Q: A loop tryptophan stands out at this site on the target, a DUF4326 domain-containing protein. How does the starting antibody Fv meet it?

Target: MTPTRIQRRRTKGWRMPDGAIYVGRPTKWGNPFRPVFGDGEWWAQDENDVRYPLLFNNRDEALRKCVSLYWCELVQWTENRFRLPELSGHDLACWCPLDQPCHADVLLELANHEGTADDPQH

Starting design: VH: QVQLQESGAGLVKPSETLSLTCGVAGGSMSGYVWSWIRQPPGKGLEWIGEIVSSGSTKYNPSLKSRVTISVDTSKSQFSLKLSSVTAADTAVYYCARRDRILYGRIRKDYWGQGTLVTVSS VL: DIQMTQSPSILSASVGDRVTITCRASQSIYSLYAWYQQKPGKAPTLVIYDSSNLASGVPSRFSGTESGTEFTLTISSLQPDDFATYYCQQSSAYTITFGQGTKLEIK

Backbone model:
């Protein structure tokens, strides 16, 4: 069975499925970039409140950029790259609605992709 | 300020291993991505792969079975080995430093001047 | 695998012209996009990163856009220094792919 993204919920009675891993903040897997609305525009903003220097027409576009930054730059080149096998085969939970882009989609792809273990250990 | 210089044999025999080194002057290797790119004469650019100072790599899938990139931070160098070469591997080989795109910084890439490697008997 | 299809292959223009070079990705996936300039006998230099950001030292007559799988590089008023070959580039978690290039030559 292919691992999937699941939405963690605050609703009464909701529980994390056995074997699922929460990958949101404040875990090491959280995406430090988030969409923000400021000065009449949408931005991608990092955890230090520094805005990425692009303007976006709407929240969805800013969110997609946040996920692209996570995919292309952040997770690939941090210590987390060496821990991706911890996620392999597990459903990944985040607060993000399933119809929105989410860094958990990136983690699913990276953790279950052939070749994620071809770092310096080979 | 940062300077990159490719070095290695300019002529390699078929079936042997192409080996190049990029020397890095004027900066630290930490915090950057170190890349090899090649360009066959008269043709376009082809990314070979890249490495960071921790040793973590990414390779072009079409070359992955033949390519090894390594880094030696104590010498400020990174290297390329491409095994089992053929005439199709004849190209100008570039090393480059690419900034990570984080925290709104203005990006600048640095490239070596390139070195022609010819694969011929 | 993502293919980057760049058009036109050759573009003839005069100093002062406004020109646009287009690149299209074969798929829409999470990626970052860039534009490089290369003069004969020289290494490529970065012009635009992440579709629309000017690289260090690049004049403001250069600009870039992104819409879906289509990416453009525009030079608003060509200068003699701008005649070169231009490459688009896609970066993903797995690979980096260049377009085949556009030679921008004097008319």
């Amino acid at each position: 069975m292919t691992p999937t993204r699941i939405q963690r919920r605050r609703t009464k009675g909701w529980r994390m499925p056995d074997g699922a891993i929460y990958v949101g903040r404040p875990t090491k897997w959280g995406n430090p970039f988030r969409p923000v609305f400021g000065d009449g525009e949408w931005w991608a903003q990092d955890e230090n409140d520094v805005r990425y220097p692009l303007l976006f027409n709407n929240r969805d576009e800013a969110l997609r950029k946040c996920v692209s930054l996570y995919w292309c730059e952040l997770v690939q080149w941090t210590e987390n790259r060496f821990r991706l096998p911890e996620l392999s085969g597990h459903d990944l939970a985040c607060w993000c609605p399933l119809d929105q882009p989410c860094h958990a989609d990136v983690l699913l792809e990276l953790a279950n992709h052939e070749g994620t273990a071809d770092d310096p250990q080979h | 300020q940062v300077q990159l210089q490719e070095s290695g044999a300019g002529l390699v025999k078929p079936s042997e291993t192409l080996s190049l080194t990029c020397g890095v002057a004027g900066g630290s290797m930490s915090g950057y991505v170190w890349s090899w790119i090649r360009q066959p004469p008269g043709k376009g650019l082809e990314w070979i792969g890249e490495i960071v100072s921790s040793g973590s790599t990414k390779y072009n899938p079409s070359l992955k079975s033949r390519v090894t990139i390594s880094v030696d931070t104590s010498k400020s160098q990174f290297s390329l080995k491409l095994s089992s070469v053929t005439a199709a591997d004849t190209a100008v080989y570039y090393c480059a430093r690419r900034d990570r795109i984080l925290y709104g910084r203005i990006r600048k890439d640095y490239w070596g001047q390139g070195t022609l490697v010819t694969v011929s008997s | 695998d993502i293919q980057m299809t760049q058009s036109p292959s050759i573009l003839s223009a005069s100093v002062g012209d406004r020109v646009t070079i287009t690149c299209r990705a074969s798929q829409s996936i999470y990626s970052l996009y860039a534009w490089y300039q290369q003069k004969p006998g020289k290494a490529p230099t970065l012009v635009i990163y992440d579709s629309s950001n000017l690289a260090s030292g690049v004049p403001s007559r250069f600009s870039g856009t992104e819409s879906g799988t289509e990416f453009t590089l525009t030079i608003s008023s060509l200068q003699p220094d701008d005649f070169a070959t231009y490459y688009c580039q896609q970066s993903s978690a797995y690979t980096i792919t260049f377009g085949q290039g556009t030679k921008l030559e004097i008319k």

A: VH Glu50, Val52 and Lys58 gather around that residue, Trp77, while VL Tyr30 and Tyr94 lie against the target's helices. All structures and binding effects here are computed predictions, not measurements. Numbering runs sequentially along each chain; binder residues carry VH or VL, and the rest are the target's.

Q: What do VH Gly55Asp and VL Asp50Glu together do to binding?

A: Decline, as predicted. VL Asp50, in CDR-L2, hydrogen-bonds to Tyr52 and forms a salt bridge with Lys65, while VH Gly55, in CDR-H2, only grazes Pro120. The variant has no reliable pose. A longer acid may fit those partners poorly, but either edit could be responsible.

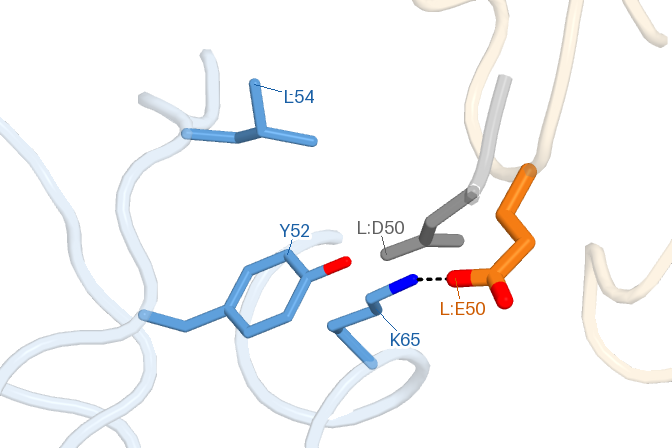
VL Asp50Glu near Tyr52, Leu54 and Lys65, with the old side chain gray, the new one orange and target residues blue. Each close-up shows one of several predicted models, with close polar atoms joined by dashes; the text follows the consensus of the predictions, so the two can differ.

Q: Is VH Ser54Gly better, worse or the same as the best design so far?

A: Worse, by prediction. This CDR-H2 serine has no lasting target contact, and the variant cannot be placed with confidence, so contacts don't explain the loss.

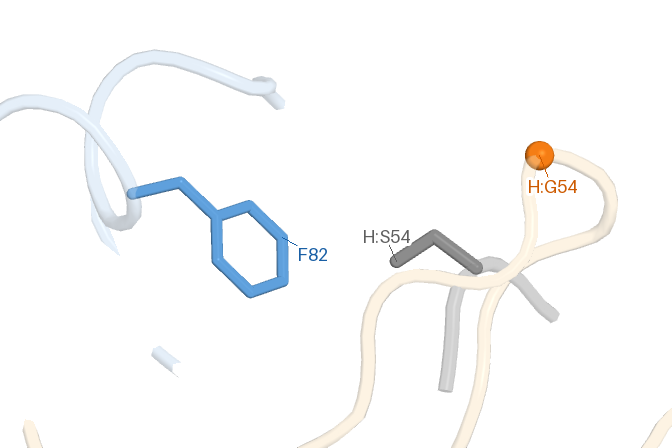
VH Ser54Gly beside target Phe82.

Q: Does VH Gly55Ala make a weaker binder?

A: Yes, a weaker one is predicted, with no dependable pose. Since glycine only brushes Pro120, the loop may need its backbone freedom or small size, which would also fit the aspartate variant.

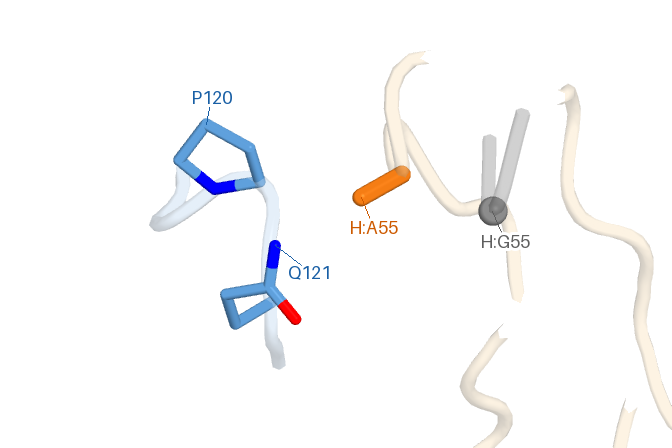
VH Gly55Ala with target Pro120 and Gln121.

Q: Is VH Arg100Lys with VL Tyr30Val harmful or helpful?

A: Very harmful, the predictions say. VL Tyr30, in CDR-L1, rests on Arg64, Val67, Ser68 and Pro101, whereas VH Arg100, in CDR-H3, just reaches Trp77. The variant's placement is uncertain. Valine probably cannot cover the ring's footprint, though the lysine may also cost something.

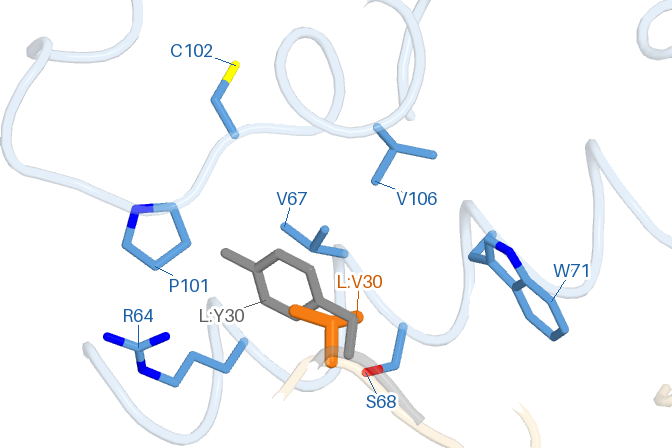
VL Tyr30Val among target Arg64, Val67, Ser68 and Pro101.

Q: What verdict describes VH Ser54Leu with VH Leu102Phe?

A: Decline, in computed binding. VH Leu102, in CDR-H3, sits against Phe33, and VH Ser54 has no steady partner. Both edits add bulk, but without a trustworthy pose, crowding is only a guess.

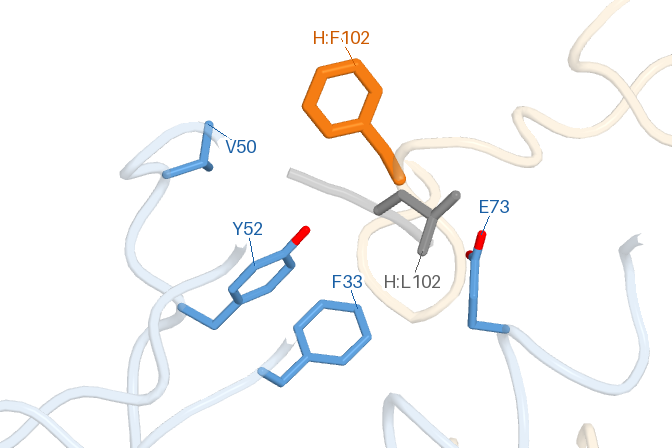
VH Leu102Phe near target Phe33, Val50, Tyr52 and Glu73.

Q: Is VH Ser56Tyr with VL Ile29Ser better, worse or the same?

A: Far better in prediction, making it the best design so far. In CDR-H2, VH Ser56 only skims Trp77, Arg81, Phe82 and Pro120; tyrosine packs against them all, and its ring suits such aromatic neighbors. In CDR-L1, VL Ile29 has no steady contact, but the serine gains a backbone hydrogen bond to Arg64. VL Tyr30 adds one to Ser68, although VL Asp50 loses its salt bridge. The credit can't be divided, and both edits carry forward.

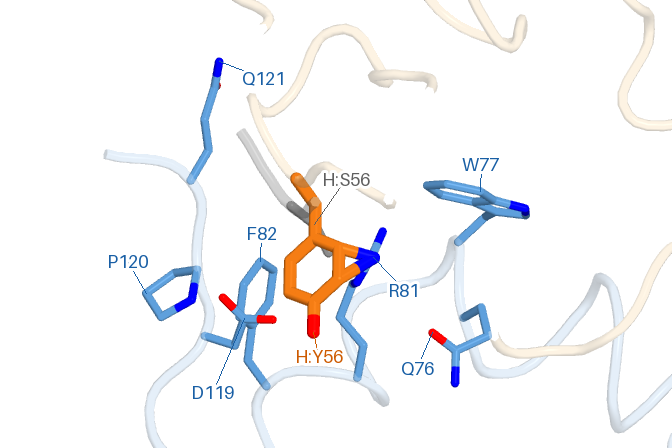
VH Ser56Tyr among target Trp77, Arg81, Phe82 and Pro120.

Q: Does VL Ser31Leu weaken that design?

A: Yes, its predicted binding is weaker. This CDR-L1 serine lightly touches Ser68, Trp71 and Cys72, while leucine grazes only Ser68. Hydrogen bonds from VL Ser28 to Arg64 and from VH Arg100 to the Trp77 backbone disappear, suggesting that the bulk disturbs the fit without adding packing.

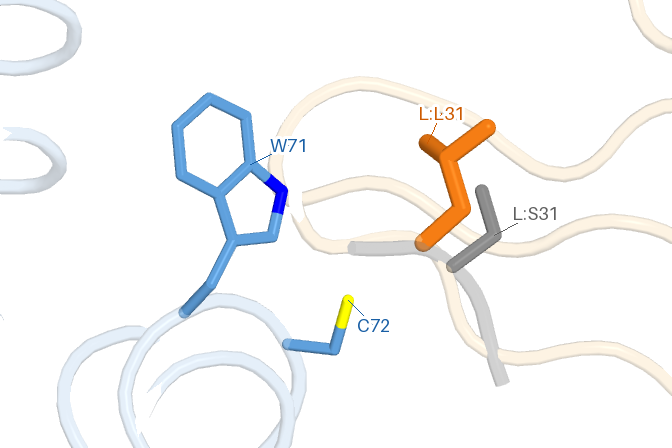
VL Ser31Leu beside target Trp71 and Cys72.

Q: Is VL Tyr30Phe with VL Ser31Arg harmful or helpful?

A: Very harmful, as modelled. Phenylalanine keeps the backbone hydrogen bond to Ser68 but stops packing against Ser68 and Trp71, and the arginine now leans on Trp71. VH Lys58 gains a hydrogen bond to Gln76, yet VH Arg100 loses its bond to Trp77, and VL Glu66 its salt bridge with Lys65. The missing hydroxyl, the larger neighbor or both could matter.

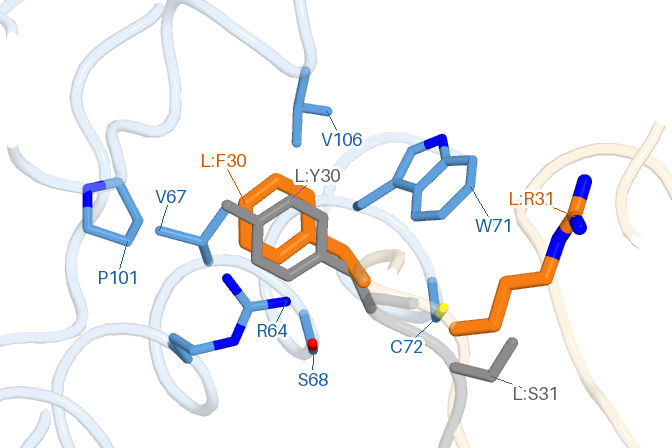
VL Tyr30Phe and VL Ser31Arg with target Arg64, Ser68, Trp71 and Pro101.

Q: In a word or two, what follows from VH Val52Leu with VL Tyr30Phe?

A: Steep decline, by prediction. Leucine meets Trp77 as valine does, and phenylalanine keeps most of tyrosine's contacts, losing Val106. The VL Glu66 salt bridge goes again. Both variants with this phenylalanine fare badly, hinting that the hydroxyl matters, but neither isolates it.

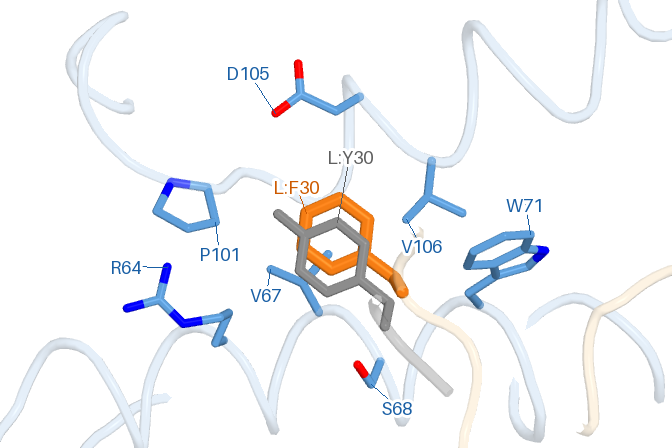
VL Tyr30Phe near target Trp71, Pro101, Asp105 and Val106.

Q: Is VH Tyr56Asp with VH Arg100Gln better, worse or the same?

A: Worse, in the predictions, and the pose shifts. Aspartate keeps only Phe82 of the tyrosine's partners. Glutamine touches Thr78, giving up arginine's packing and hydrogen bond with Trp77. VH Val52 and Lys58 also leave Trp77, though VH Arg98 moves against it. The enclosure around the tryptophan seems to loosen.

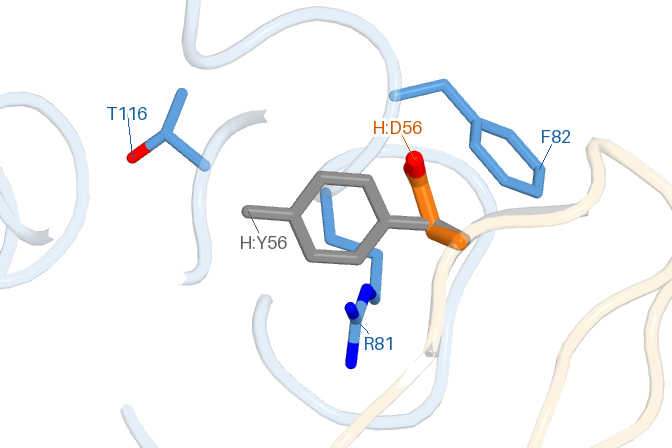
VH Tyr56Asp near target Arg81, Phe82 and Thr116, with the old binder laid onto the new pose.

Q: Does VH Val52Ile make the binder weaker?

A: Not weaker; it is predicted to be stronger, and becomes the best design so far. Both side chains pack against Trp77 from CDR-H2. Isoleucine keeps valine's branching next to the backbone and adds a carbon, perhaps fitting the indole ring more snugly. VH Tyr56 gains a hydrogen bond to Glu79, while VH Thr57 loses touch with Gln121.

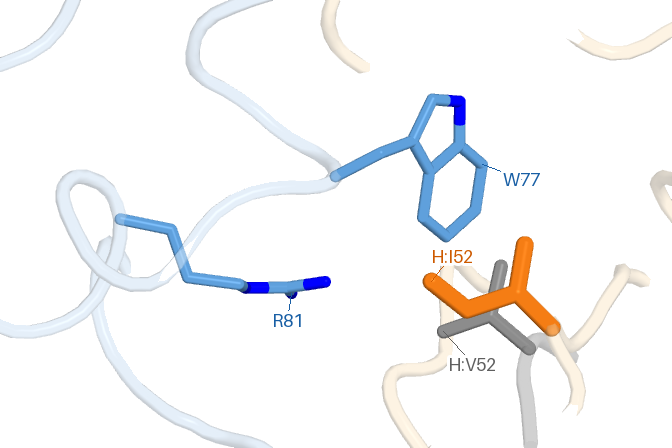
VH Val52Ile beside target Trp77 and Arg81.

Q: Is VL Ala93Val with VL Tyr94Leu harmful or helpful?

A: Very harmful to computed binding. In CDR-L3, valine extends alanine's Trp71 contact to Val106 and Leu110. But where tyrosine spans Trp71, Glu109, Leu110 and His113, leucine holds only His113, and VH Arg98 loses its salt bridge with Glu73. Losing the broad ring is a plausible cause, though valine can't be cleared.

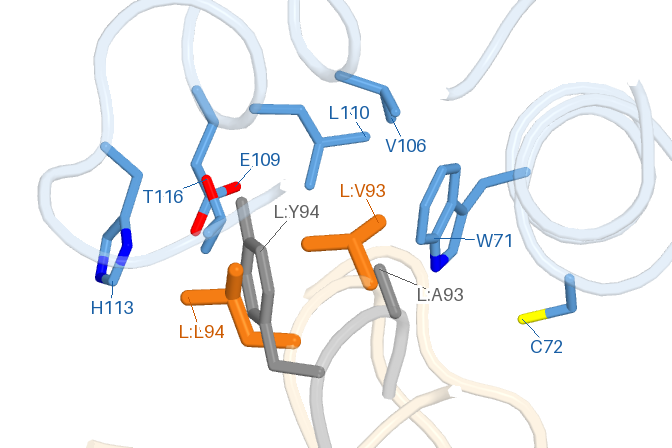
VL Ala93Val and VL Tyr94Leu with target Trp71, Glu109, Leu110 and His113.

Q: What verdict fits VH Ile106Pro with VL Ala93Pro?

A: Improvement, as predicted, so both join the best design so far. VL Pro93 keeps alanine's contact with Trp71 and adds Cys72 and Leu110, a nonpolar patch suited to its compact ring. VH position 106, in CDR-H3, has no steady contact before or after, though proline might stiffen that loop. Either edit could supply the gain, which comes despite VH Lys58 leaving Trp77 and VL Ser28 losing its bond to Arg64.

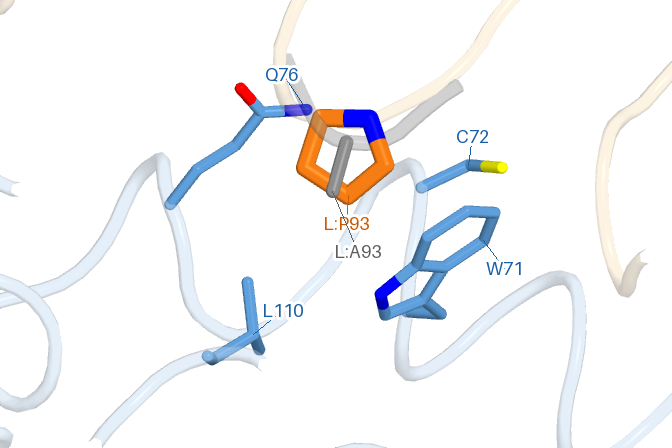
VL Ala93Pro among target Trp71, Cys72, Gln76 and Leu110.

Q: Is VH Tyr56Trp with VH Lys58Asn better, worse or the same?

A: Worse, as computed. Tyrosine here lies against Trp77, Thr78 and Phe82, and tryptophan adds Glu79 and Arg81. Lysine rests on Gln76, whereas the shorter asparagine scarcely reaches Gln76 or Trp77. Lost reach may outweigh the wider contact, or the larger ring may fit less comfortably.

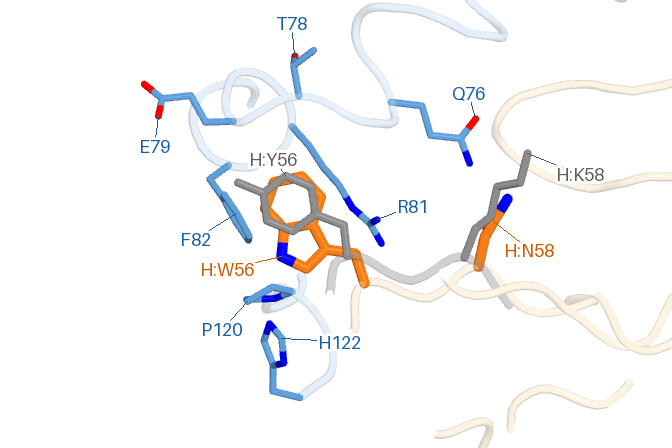
VH Tyr56Trp and VH Lys58Asn near target Gln76, Glu79, Arg81 and Phe82.

Q: Do VL Ser28Arg and VL Leu32Lys make a weaker binder?

A: Yes, far weaker by prediction, with no credible pose. In CDR-L1, VL Leu32 sits against Ser68 and Cys72, and VL Ser28 grazes Arg64. Lysine may bury a charge where leucine packs, and both edits add positive charge near Arg64 and Lys65, which could repel it.

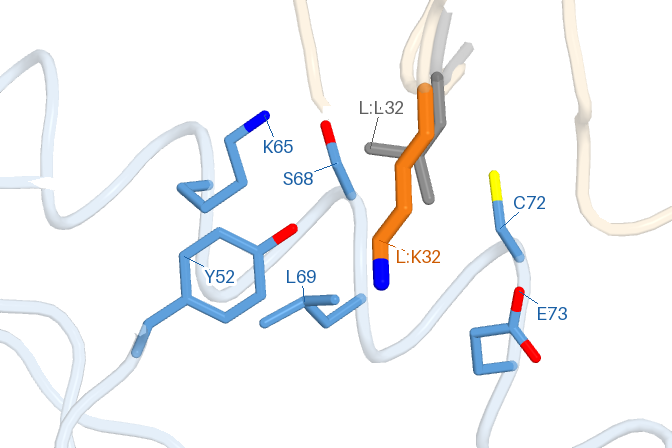
VL Leu32Lys near target Lys65, Ser68 and Cys72, with the variant laid onto the earlier design's pose.

Q: Which design is best overall?

A: The one carrying VH Val52Ile, Ser56Tyr and Ile106Pro with VL Ile29Ser and Ala93Pro. It is predicted to bind far better than the start, with a confidently modelled interface.

Final design: VH: QVQLQESGAGLVKPSETLSLTCGVAGGSMSGYVWSWIRQPPGKGLEWIGEIISSGYTKYNPSLKSRVTISVDTSKSQFSLKLSSVTAADTAVYYCARRDRILYGRPRKDYWGQGTLVTVSS VL: DIQMTQSPSILSASVGDRVTITCRASQSSYSLYAWYQQKPGKAPTLVIYDSSNLASGVPSRFSGTESGTEFTLTISSLQPDDFATYYCQQSSPYTITFGQGTKLEIK

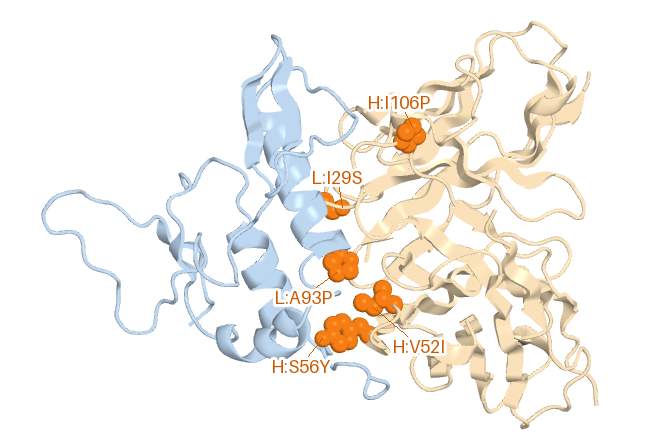
The whole final complex, with the target pale blue, the binder pale orange and side chains that differ from the start as orange spheres.

Q: What does this target want from a binder?

A: The predictions favor close packing around Trp77: isoleucine at VH 52, tyrosine at VH 56 reaching across to Phe82, and arginine at VH 100 bonding to the tryptophan's backbone, with VH Lys58 on neighboring Gln76. Along the helices around Trp71 and Leu110, they favor tyrosines at VL 30 and 94, a compact proline at VL 93, a nonpolar leucine at VL 32 and small serines at VL 29 and 31. VL Asp50 with Tyr52 and VH Arg98 with Glu73 provide polar pairings.

They disfavor replacing VH Gly55 or VH Ser54, enlarging VL Ser31, swapping out the interface tyrosines and adding positive charge to CDR-L1. Many of these preferences come from paired edits, so they are less certain than those isolated at VH 52, 54 and 55 and VL 31.